Nanobody mutations against an HTH arsR-type domain-containing protein

Target, HTH arsR-type domain-containing protein: MTMPSTPMALAASAHKASRLLKLMASEQRLMILCKLSEAEQSAGELTELVGLSQGAASQHLQKMRSEGLVDTRRDAQTIYYRLADDAARQVIDLLCNIYGKGD

Starting nanobody, numbered sequentially like the target: EVQLLESGGGLVQPGGSLRLSCAASGFTFSRWAMSWVRQAPGKGPEWVSGISSRGDFIYYADSVKGRFTISRDNSKNTLYLQMNSLRAEDTAVYYCARSRGLRYVGGIAYRGQGTLVTVSS

Computed backbone of the complex, before any changes:
């Protein structure tokens, strides 16, 4: 991605990037997003992954959903989460490549 | 048991086309991101393309952009790679894989045995 050249356009792009990074700057959220980069997961599967109470995990999922980082689909009685944001997916892919080797 | 079976490889002249298929079984294919990886003789594996579980995010290595098209049919548990305008440097064994991401080779947990593509005059 080429950074914009005008000061006003650069500031707008930096604001969007800062918002994204702030949303992702949680160990639990990064674990969730990394798992979702490879496969859809139910809320129960994600709760087990991060080792939080069901309520605490739900708060992370609801915040990420409200901000458009993830969305949901229903398959019968199960709701599956998935990555829905292209920028978030690219950042997660990079981080998993840098830090997730050997996991 | 997770099984991935690649097919559609063969000998083709430069400028030609091939369509690779990958039949998946032993897991819920529609939940998983998938990728194509290739390995030329004497070289390490090279990521070619990745596709998200629902097909809405698709990425290509720069070396194949505009020539290759990844797709999937979740109702048939099948991944595809349409390869057009083939070049000698595309010669490799092509592997279908479940991905740990859409853009990088690292974290490929499962792959098939591969299908050989040879591009030669």
């Amino acid at each position: 991605m080429t950074m914009p050249s005008t000061p006003m356009a650069l500031a707008a792009s930096a604001h969007k990037a800062s918002r994204l990074l702030k949303l992702m700057a949680s160990e639990q959220r990064l674990m969730i997003l990394c798992k979702l980069s490879e496969a859809e997961q139910s809320a129960g599967e994600l709760t087990e992954l991060v080792g939080l109470s069901q309520g605490a995990a739900s708060q992370h999922l609801q915040k990420m959903r409200s901000e458009g980082l993830v969305d949901t689909r229903r398959d019968a009685q199960t709701i599956y989460y998935r990555l829905a944001d292209d920028a978030a997916r690219q950042v997660i892919d990079l981080l998993c490549n840098i830090y997730g080797k050997g996991d | 048991e997770v099984q991935l079976l690649e097919s559609g490889g063969g000998l083709v002249q430069p400028g030609g086309s091939l369509r690779l298929s990958c039949a998946a079984s032993g897991f819920t294919f529609s939940r998983w991101a998938m990728s194509w990886v290739r390995q030329a003789p004497g070289k390490g594996p090279e990521w070619v393309s990745g596709i998200s579980s629902r097909g809405d995010f698709i990425y290509y290595a720069d070396s194949v952009k505009g020539r290759f098209t990844i797709s999937r049919d979740n109702s048939k548990n099948t991944l595809y790679l349409q390869m057009n305008s083939l070049r000698a440097e595309d010669t490799a064994v092509y592997y279908c894989a479940r991905s740990r991401g859409l853009r990088y080779v690292g974290g490929i947990a499962y792959r098939g045995q591969g299908t050989l593509v040879t591009v030669s005059s």

All structures and binding effects described here are predicted by computation, not measured in a laboratory.

How does Phe57Ile/Tyr104Phe compare with its parent, the starting nanobody? Phe57 in CDR2 lies against target Ala84, Asp85, Asp86 and Arg89, and Tyr104 in CDR3 against target Asp93, Leu94 and Asn97.

Result: The mutant ranks worse. It cannot be placed reliably on the target, and the effects of the two mutations cannot be separated.

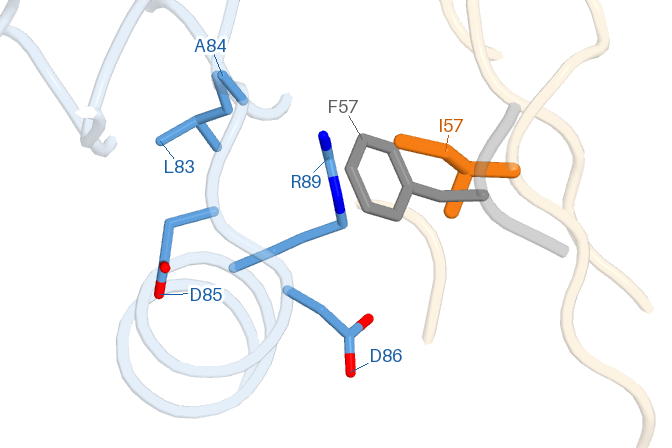
Phe57Ile is shown near target Ala84, Asp86 and Arg89, with the old side chain gray, the new one orange and target residues blue. Dashes in these pictures mark polar contacts in a single prediction; the text counts only contacts that most of the models share.

What does Arg54Glu/Leu102Asp do? In CDR2, Arg54 forms a salt bridge with target Glu40 but presses against positively charged Arg73 and Arg82. In CDR3, Leu102 touches target Arg89, and its backbone hydrogen-bonds to Asp93.

Result: The predicted loss is large, and no dependable pose emerges. The new acids may repel target Glu40 and Asp93, though neither is tested alone.

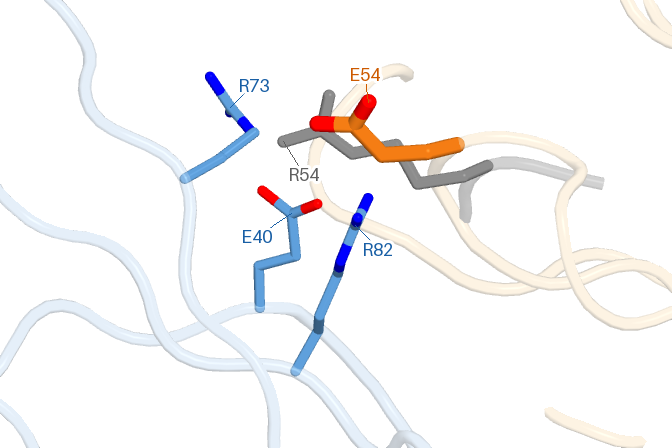
Arg54Glu is shown with target Glu40, Arg73 and Arg82.

What about Tyr59Arg? This CDR2 tyrosine hydrogen-bonds to target Asp86 and rests on Asp86, Arg89 and Gln90.

Result: It ranks about the same, so the parent stays. Arg59 finds no lasting partner, but a new salt bridge between binder Arg100 and target Asp103 may compensate.

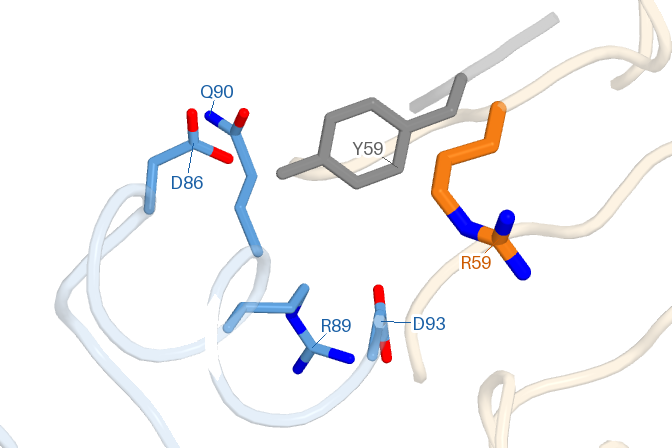
Tyr59Arg appears beside target Asp86, Arg89 and Gln90.

How does Ser52Pro fare, at a CDR2 serine that only grazes target Arg89?

Result: Little changes by the score, and it is not kept. Proline also just brushes Arg89, while binder Arg100 loses its backbone hydrogen bond to target Ser37, apparently at little cost.

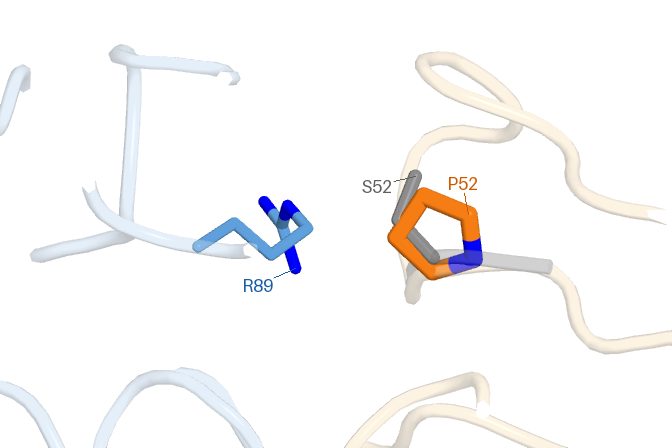
Ser52Pro is drawn with target Arg89.

What follows from Gly106Arg, where the CDR3 glycine hardly reaches target Asn97?

Result: The mutant outperforms in silico and becomes the parent. Arg106 lies against Asn97 and hydrogen-bonds to its backbone. The longer reach to this target helix probably helps, even though binder Arg100 again loses its bond to target Ser37.

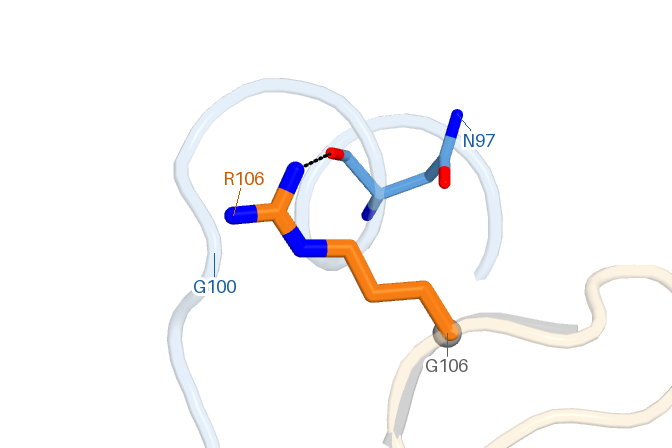
Gly106Arg is shown near target Asn97 and Gly100.

How does Thr28Asp/Arg54Gln compare? Thr28 in CDR1 has no consistent contact. Arg54 now pairs with target Glu40 and Asp71 while still crowding Arg73 and Arg82.

Result: This is a predicted gain, and both mutations are carried forward. Gln54 hydrogen-bonds to target Glu40 and touches Arg73, whereas Asp28 sits near the like charge of target Asp75. Relief of repulsion between arginines is a plausible reason, but neither mutation can be credited alone.

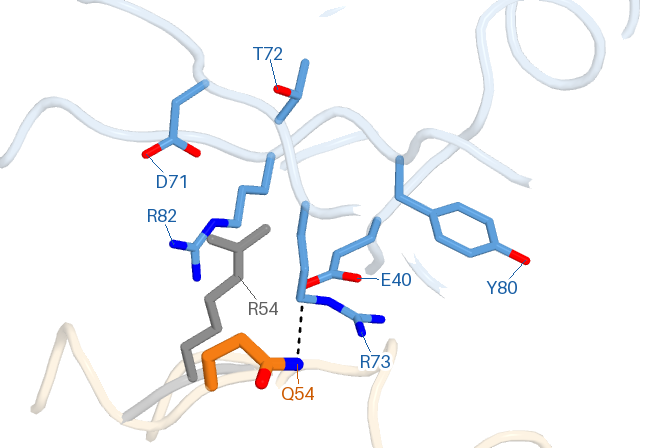
Arg54Gln appears with target Glu40, Asp71, Arg73 and Arg82.

What happens with Phe57Thr, which replaces the ring covering target Ala84, Asp85, Asp86 and Arg89?

Result: It ranks far worse. Thr57 touches only Arg89, and binder Gln54, Asp56 and Arg106 lose polar links to target Glu40, Arg82 and Asn97, respectively. The broad ring may steady the whole pose.

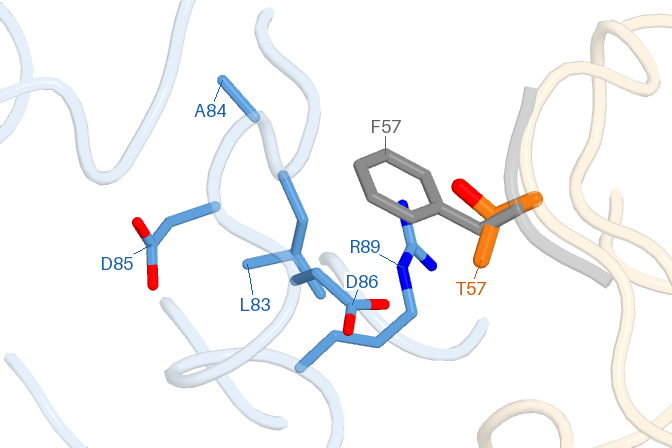
Phe57Thr is drawn beside target Ala84, Asp85, Asp86 and Arg89.

What is the effect of Arg31Tyr? This CDR1 arginine hydrogen-bonds to the backbone of target Glu40 through both main chain and side chain, leans on Glu40 and Tyr80, and forms a salt bridge with Glu45.

Result: The mutant is far inferior by the score. Its placement is uncertain, perhaps because tyrosine cannot supply the charge that pairs with Glu45.

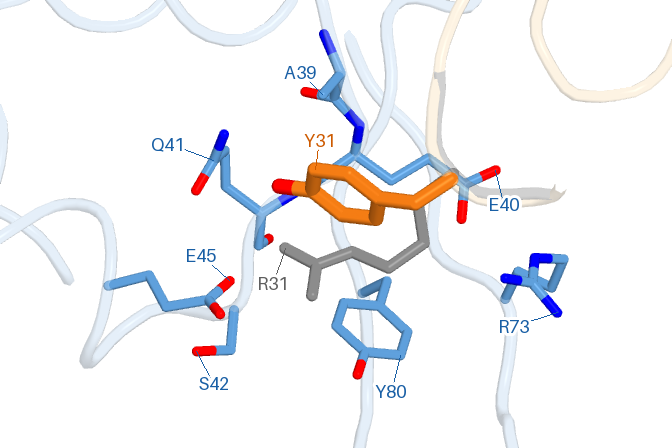
Arg31Tyr is overlaid on the parent's pose near target Glu40, Glu45 and Tyr80.

And Arg31Phe, at the same site beside target Glu40, Glu45 and Tyr80?

Result: A large predicted loss follows, with no trustworthy pose. A nonpolar ring might suit Tyr80, but it presumably cannot replace arginine's charge and side-chain hydrogen bonding.

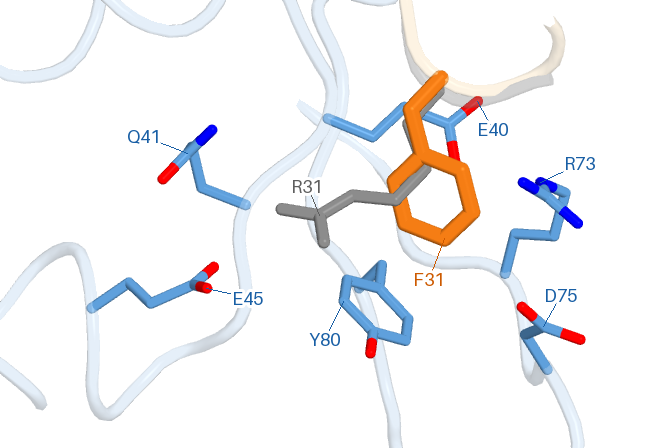
Arg31Phe is shown with target Glu40, Glu45 and Tyr80.

How does Arg31Asn/Tyr104Ser fare? Shorter polar residues replace the arginine at target Glu40, Glu45 and Tyr80 and the tyrosine on target Asp93, Leu94 and Asn97.

Result: It underperforms heavily in silico and cannot be positioned with confidence. This fits a need for Arg31, although removing the tyrosine may contribute.

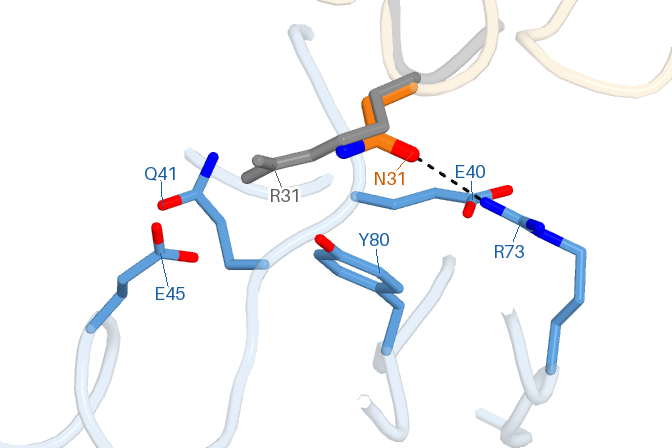
Arg31Asn appears near target Glu40, Glu45 and Tyr80.

What does Tyr59Phe do? The parent's tyrosine hydrogen-bonds to target Asp86 and contacts Arg89 and Gln90.

Result: The mutant ranks far worse. Phe59 retains only Gln90, suggesting that the hydroxyl holds the ring in place. Since arginine is tolerated in an earlier parent, the site may favor polar character more than tyrosine specifically.

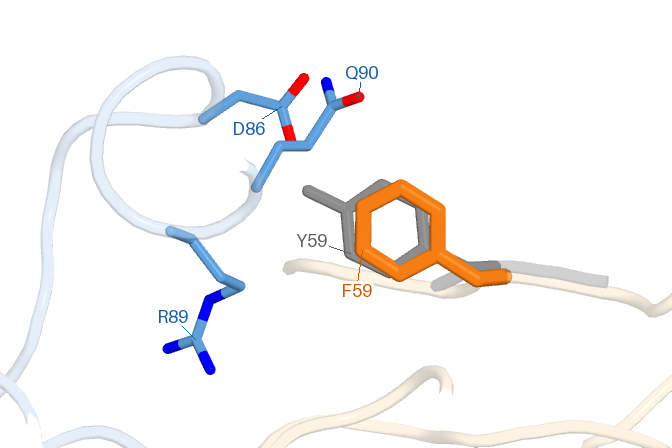
Tyr59Phe is drawn with target Asp86, Arg89 and Gln90.

What comes of Ala33Lys/Tyr104Gln? Ala33 in CDR1 shares a backbone hydrogen bond with target Glu38, and Tyr104 covers target Asp93, Leu94 and Asn97.

Result: By the score, it is inferior. Lys33 keeps the backbone bond and adds a hydrogen bond to target Ser37 and a salt bridge with Asp93, but Gln104 merely skims Asn97. Binder Arg100, Leu102 and Arg103 lose interactions with target Glu38, Arg89 and Gln90, respectively, so disruption of CDR3 may outweigh the additions.

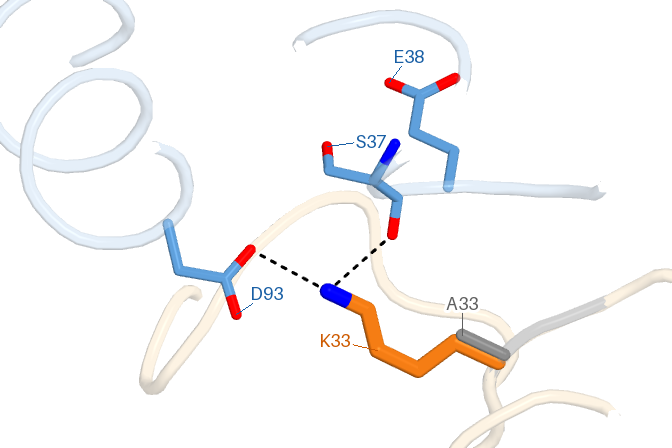
Ala33Lys is shown beside target Ser37, Glu38 and Asp93.

How does Asp56Glu/Arg100Tyr compare? Asp56 in CDR2 forms a salt bridge with target Arg82, while Arg100 in CDR3 forms one with target Glu38 and touches Cys34.

Result: The pair gives a predicted loss. Glu56 still pairs with target Arg82 but approaches negatively charged Glu40. Tyr100 contacts target Cys34, Glu38, Cys96 and Lys101 and bonds to the Lys101 backbone, while binder Gln54 and Arg106 lose hydrogen bonds. Poorer charge matching at either site could outweigh the extra packing.

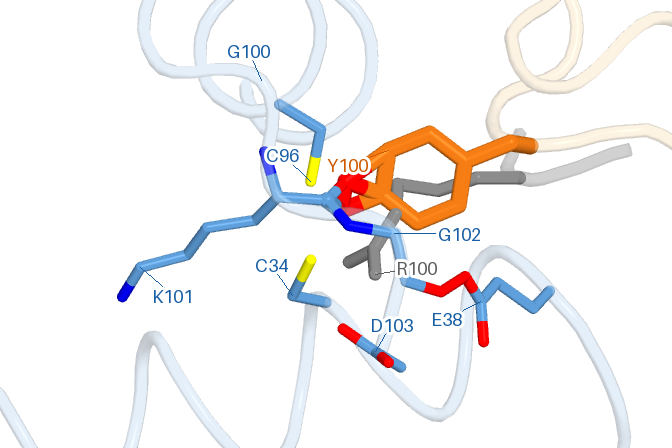
Arg100Tyr appears with target Cys34, Glu38, Cys96 and Lys101.

What does Phe57Ile do by itself, at the ring on target Ala84, Asp85, Asp86 and Arg89?

Result: It falls far short of the parent in silico. Ile57 scarcely meets Arg89, binder Gln54 loses its bond to target Glu40, and binder Tyr59 leaves target Gln90. Hydrophobicity alone seems insufficient without the ring's size and flat shape.

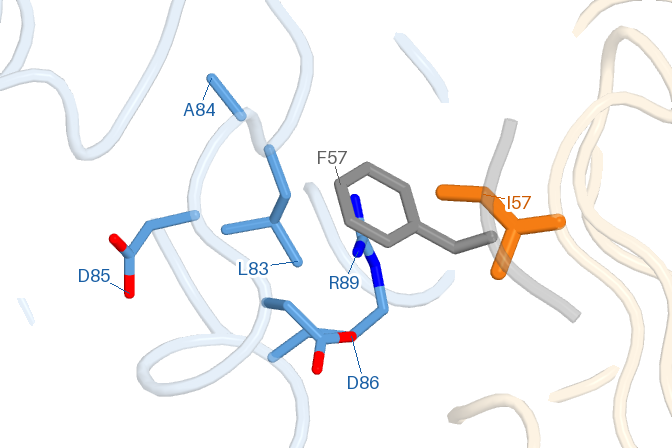
Phe57Ile is drawn near target Ala84, Asp85, Asp86 and Arg89.

What about Ser52Tyr, where serine makes only glancing contact with target Arg89?

Result: The mutant is superior by the score and becomes the parent. Tyr52 hydrogen-bonds to the backbones of target Leu36 and Leu83 and nestles against Arg82 and Leu83. Binder Ser53 gains a bond to target Arg82, although binder Gln54 and Arg106 lose their bonds to target Glu40 and Asn97. Tyrosine apparently spans a gap that serine and proline cannot.

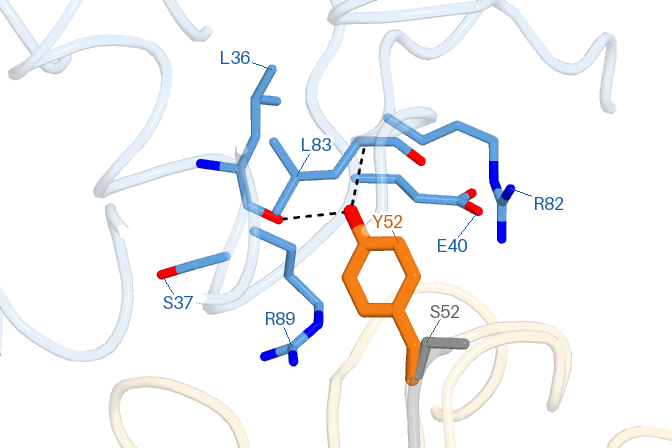
Ser52Tyr is shown with target Leu36, Arg82, Leu83 and Arg89.

How does Asp56Tyr fare, given the aspartate's salt bridge with target Arg82?

Result: It ranks far worse, leaving the pose unresolved. Loss of the charge pair is a likely cause, and the added bulk may also interfere.

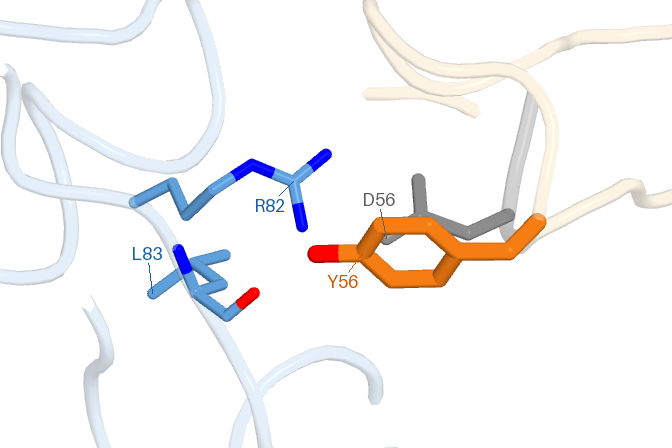
Asp56Tyr is overlaid on the parent's pose beside target Arg82 and Leu83.

What happens with Gln54Phe, now that the glutamine rests against target Arg73 and Arg82?

Result: The ranking is essentially unchanged, and the parent is retained. Phe54 touches Arg73 alone. Binder Phe57 trades target Arg89 for Leu83, and binder Leu102 takes over from Tyr104 against target Asp93. Position 54 seems to accept quite different uncharged side chains.

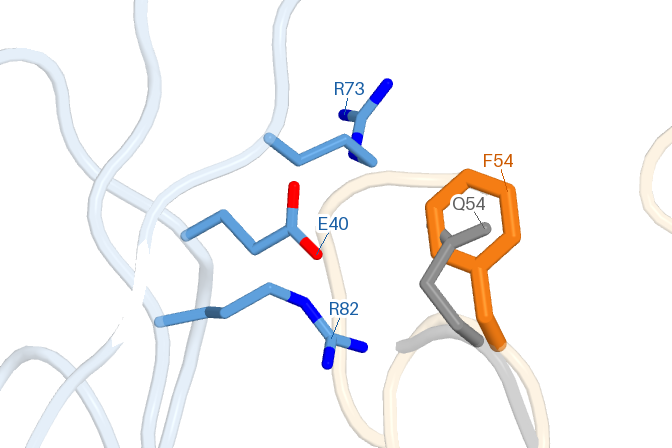
Gln54Phe appears beside target Glu40, Arg73 and Arg82.

What does Ser53Met/Gly107Ser do? Ser53 in CDR2 sits against target Glu40 and hydrogen-bonds to it and to Arg82. Gly107 in CDR3 has no persistent target contact.

Result: The predicted loss is large. Met53 contacts target Ala39 and Glu40 without those hydrogen bonds, and Ser107 gains no partner. Binder Tyr52, Gln54 and Asp56 all lose interactions with target Arg82. Methionine may crowd this cluster, though an effect of Ser107 on loop shape cannot be excluded.

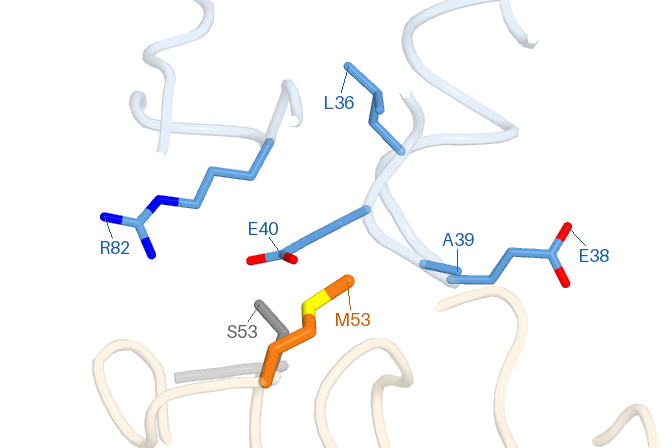
Ser53Met is drawn with target Ala39, Glu40 and Arg82.

The best design overall carries Thr28Asp/Ser52Tyr/Arg54Gln/Gly106Arg. It ranks far better than the starting nanobody, and its interface is predicted with confidence.

Final sequence: EVQLLESGGGLVQPGGSLRLSCAASGFDFSRWAMSWVRQAPGKGPEWVSGIYSQGDFIYYADSVKGRFTISRDNSKNTLYLQMNSLRAEDTAVYYCARSRGLRYVRGIAYRGQGTLVTVSS

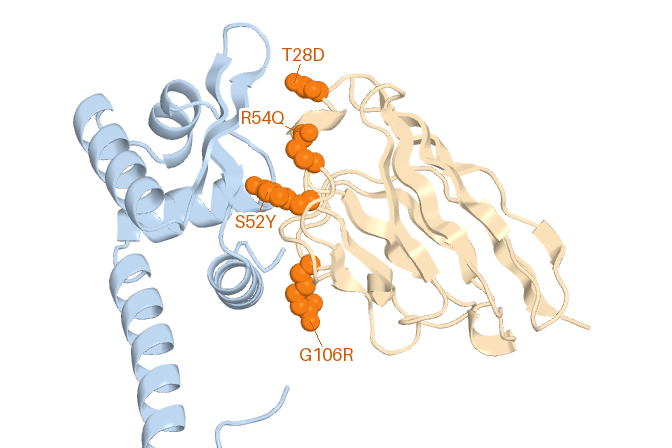
The final complex shows the target in pale blue and the binder in pale orange, with mutated side chains as orange spheres.

The predictions favor a binder anchored through CDR1 and CDR2. In CDR1, they favor Arg31 pairing with target Glu45, alongside backbone bonds from binder positions 31 and 33 to target Glu40 and Glu38. In CDR2, they favor Tyr52 reaching the target backbone, a small polar Ser53 and an acidic Asp56 engaging target Arg82, an aromatic Phe57, and a side chain capable of hydrogen bonding at 59. An uncharged residue appears to suit position 54, next to the target's arginines.

The evidence in CDR3 is less direct. Arg106 brings a predicted gain, although its hydrogen bond does not survive in the final model. Arg100, Leu102 and Tyr104 seem worth keeping, but each is changed only in double mutants. The predictions argue against replacing Arg31 or Asp56 with aromatics, shrinking Phe57, removing the Tyr59 hydroxyl and, less certainly, adding bulk at binder position 53.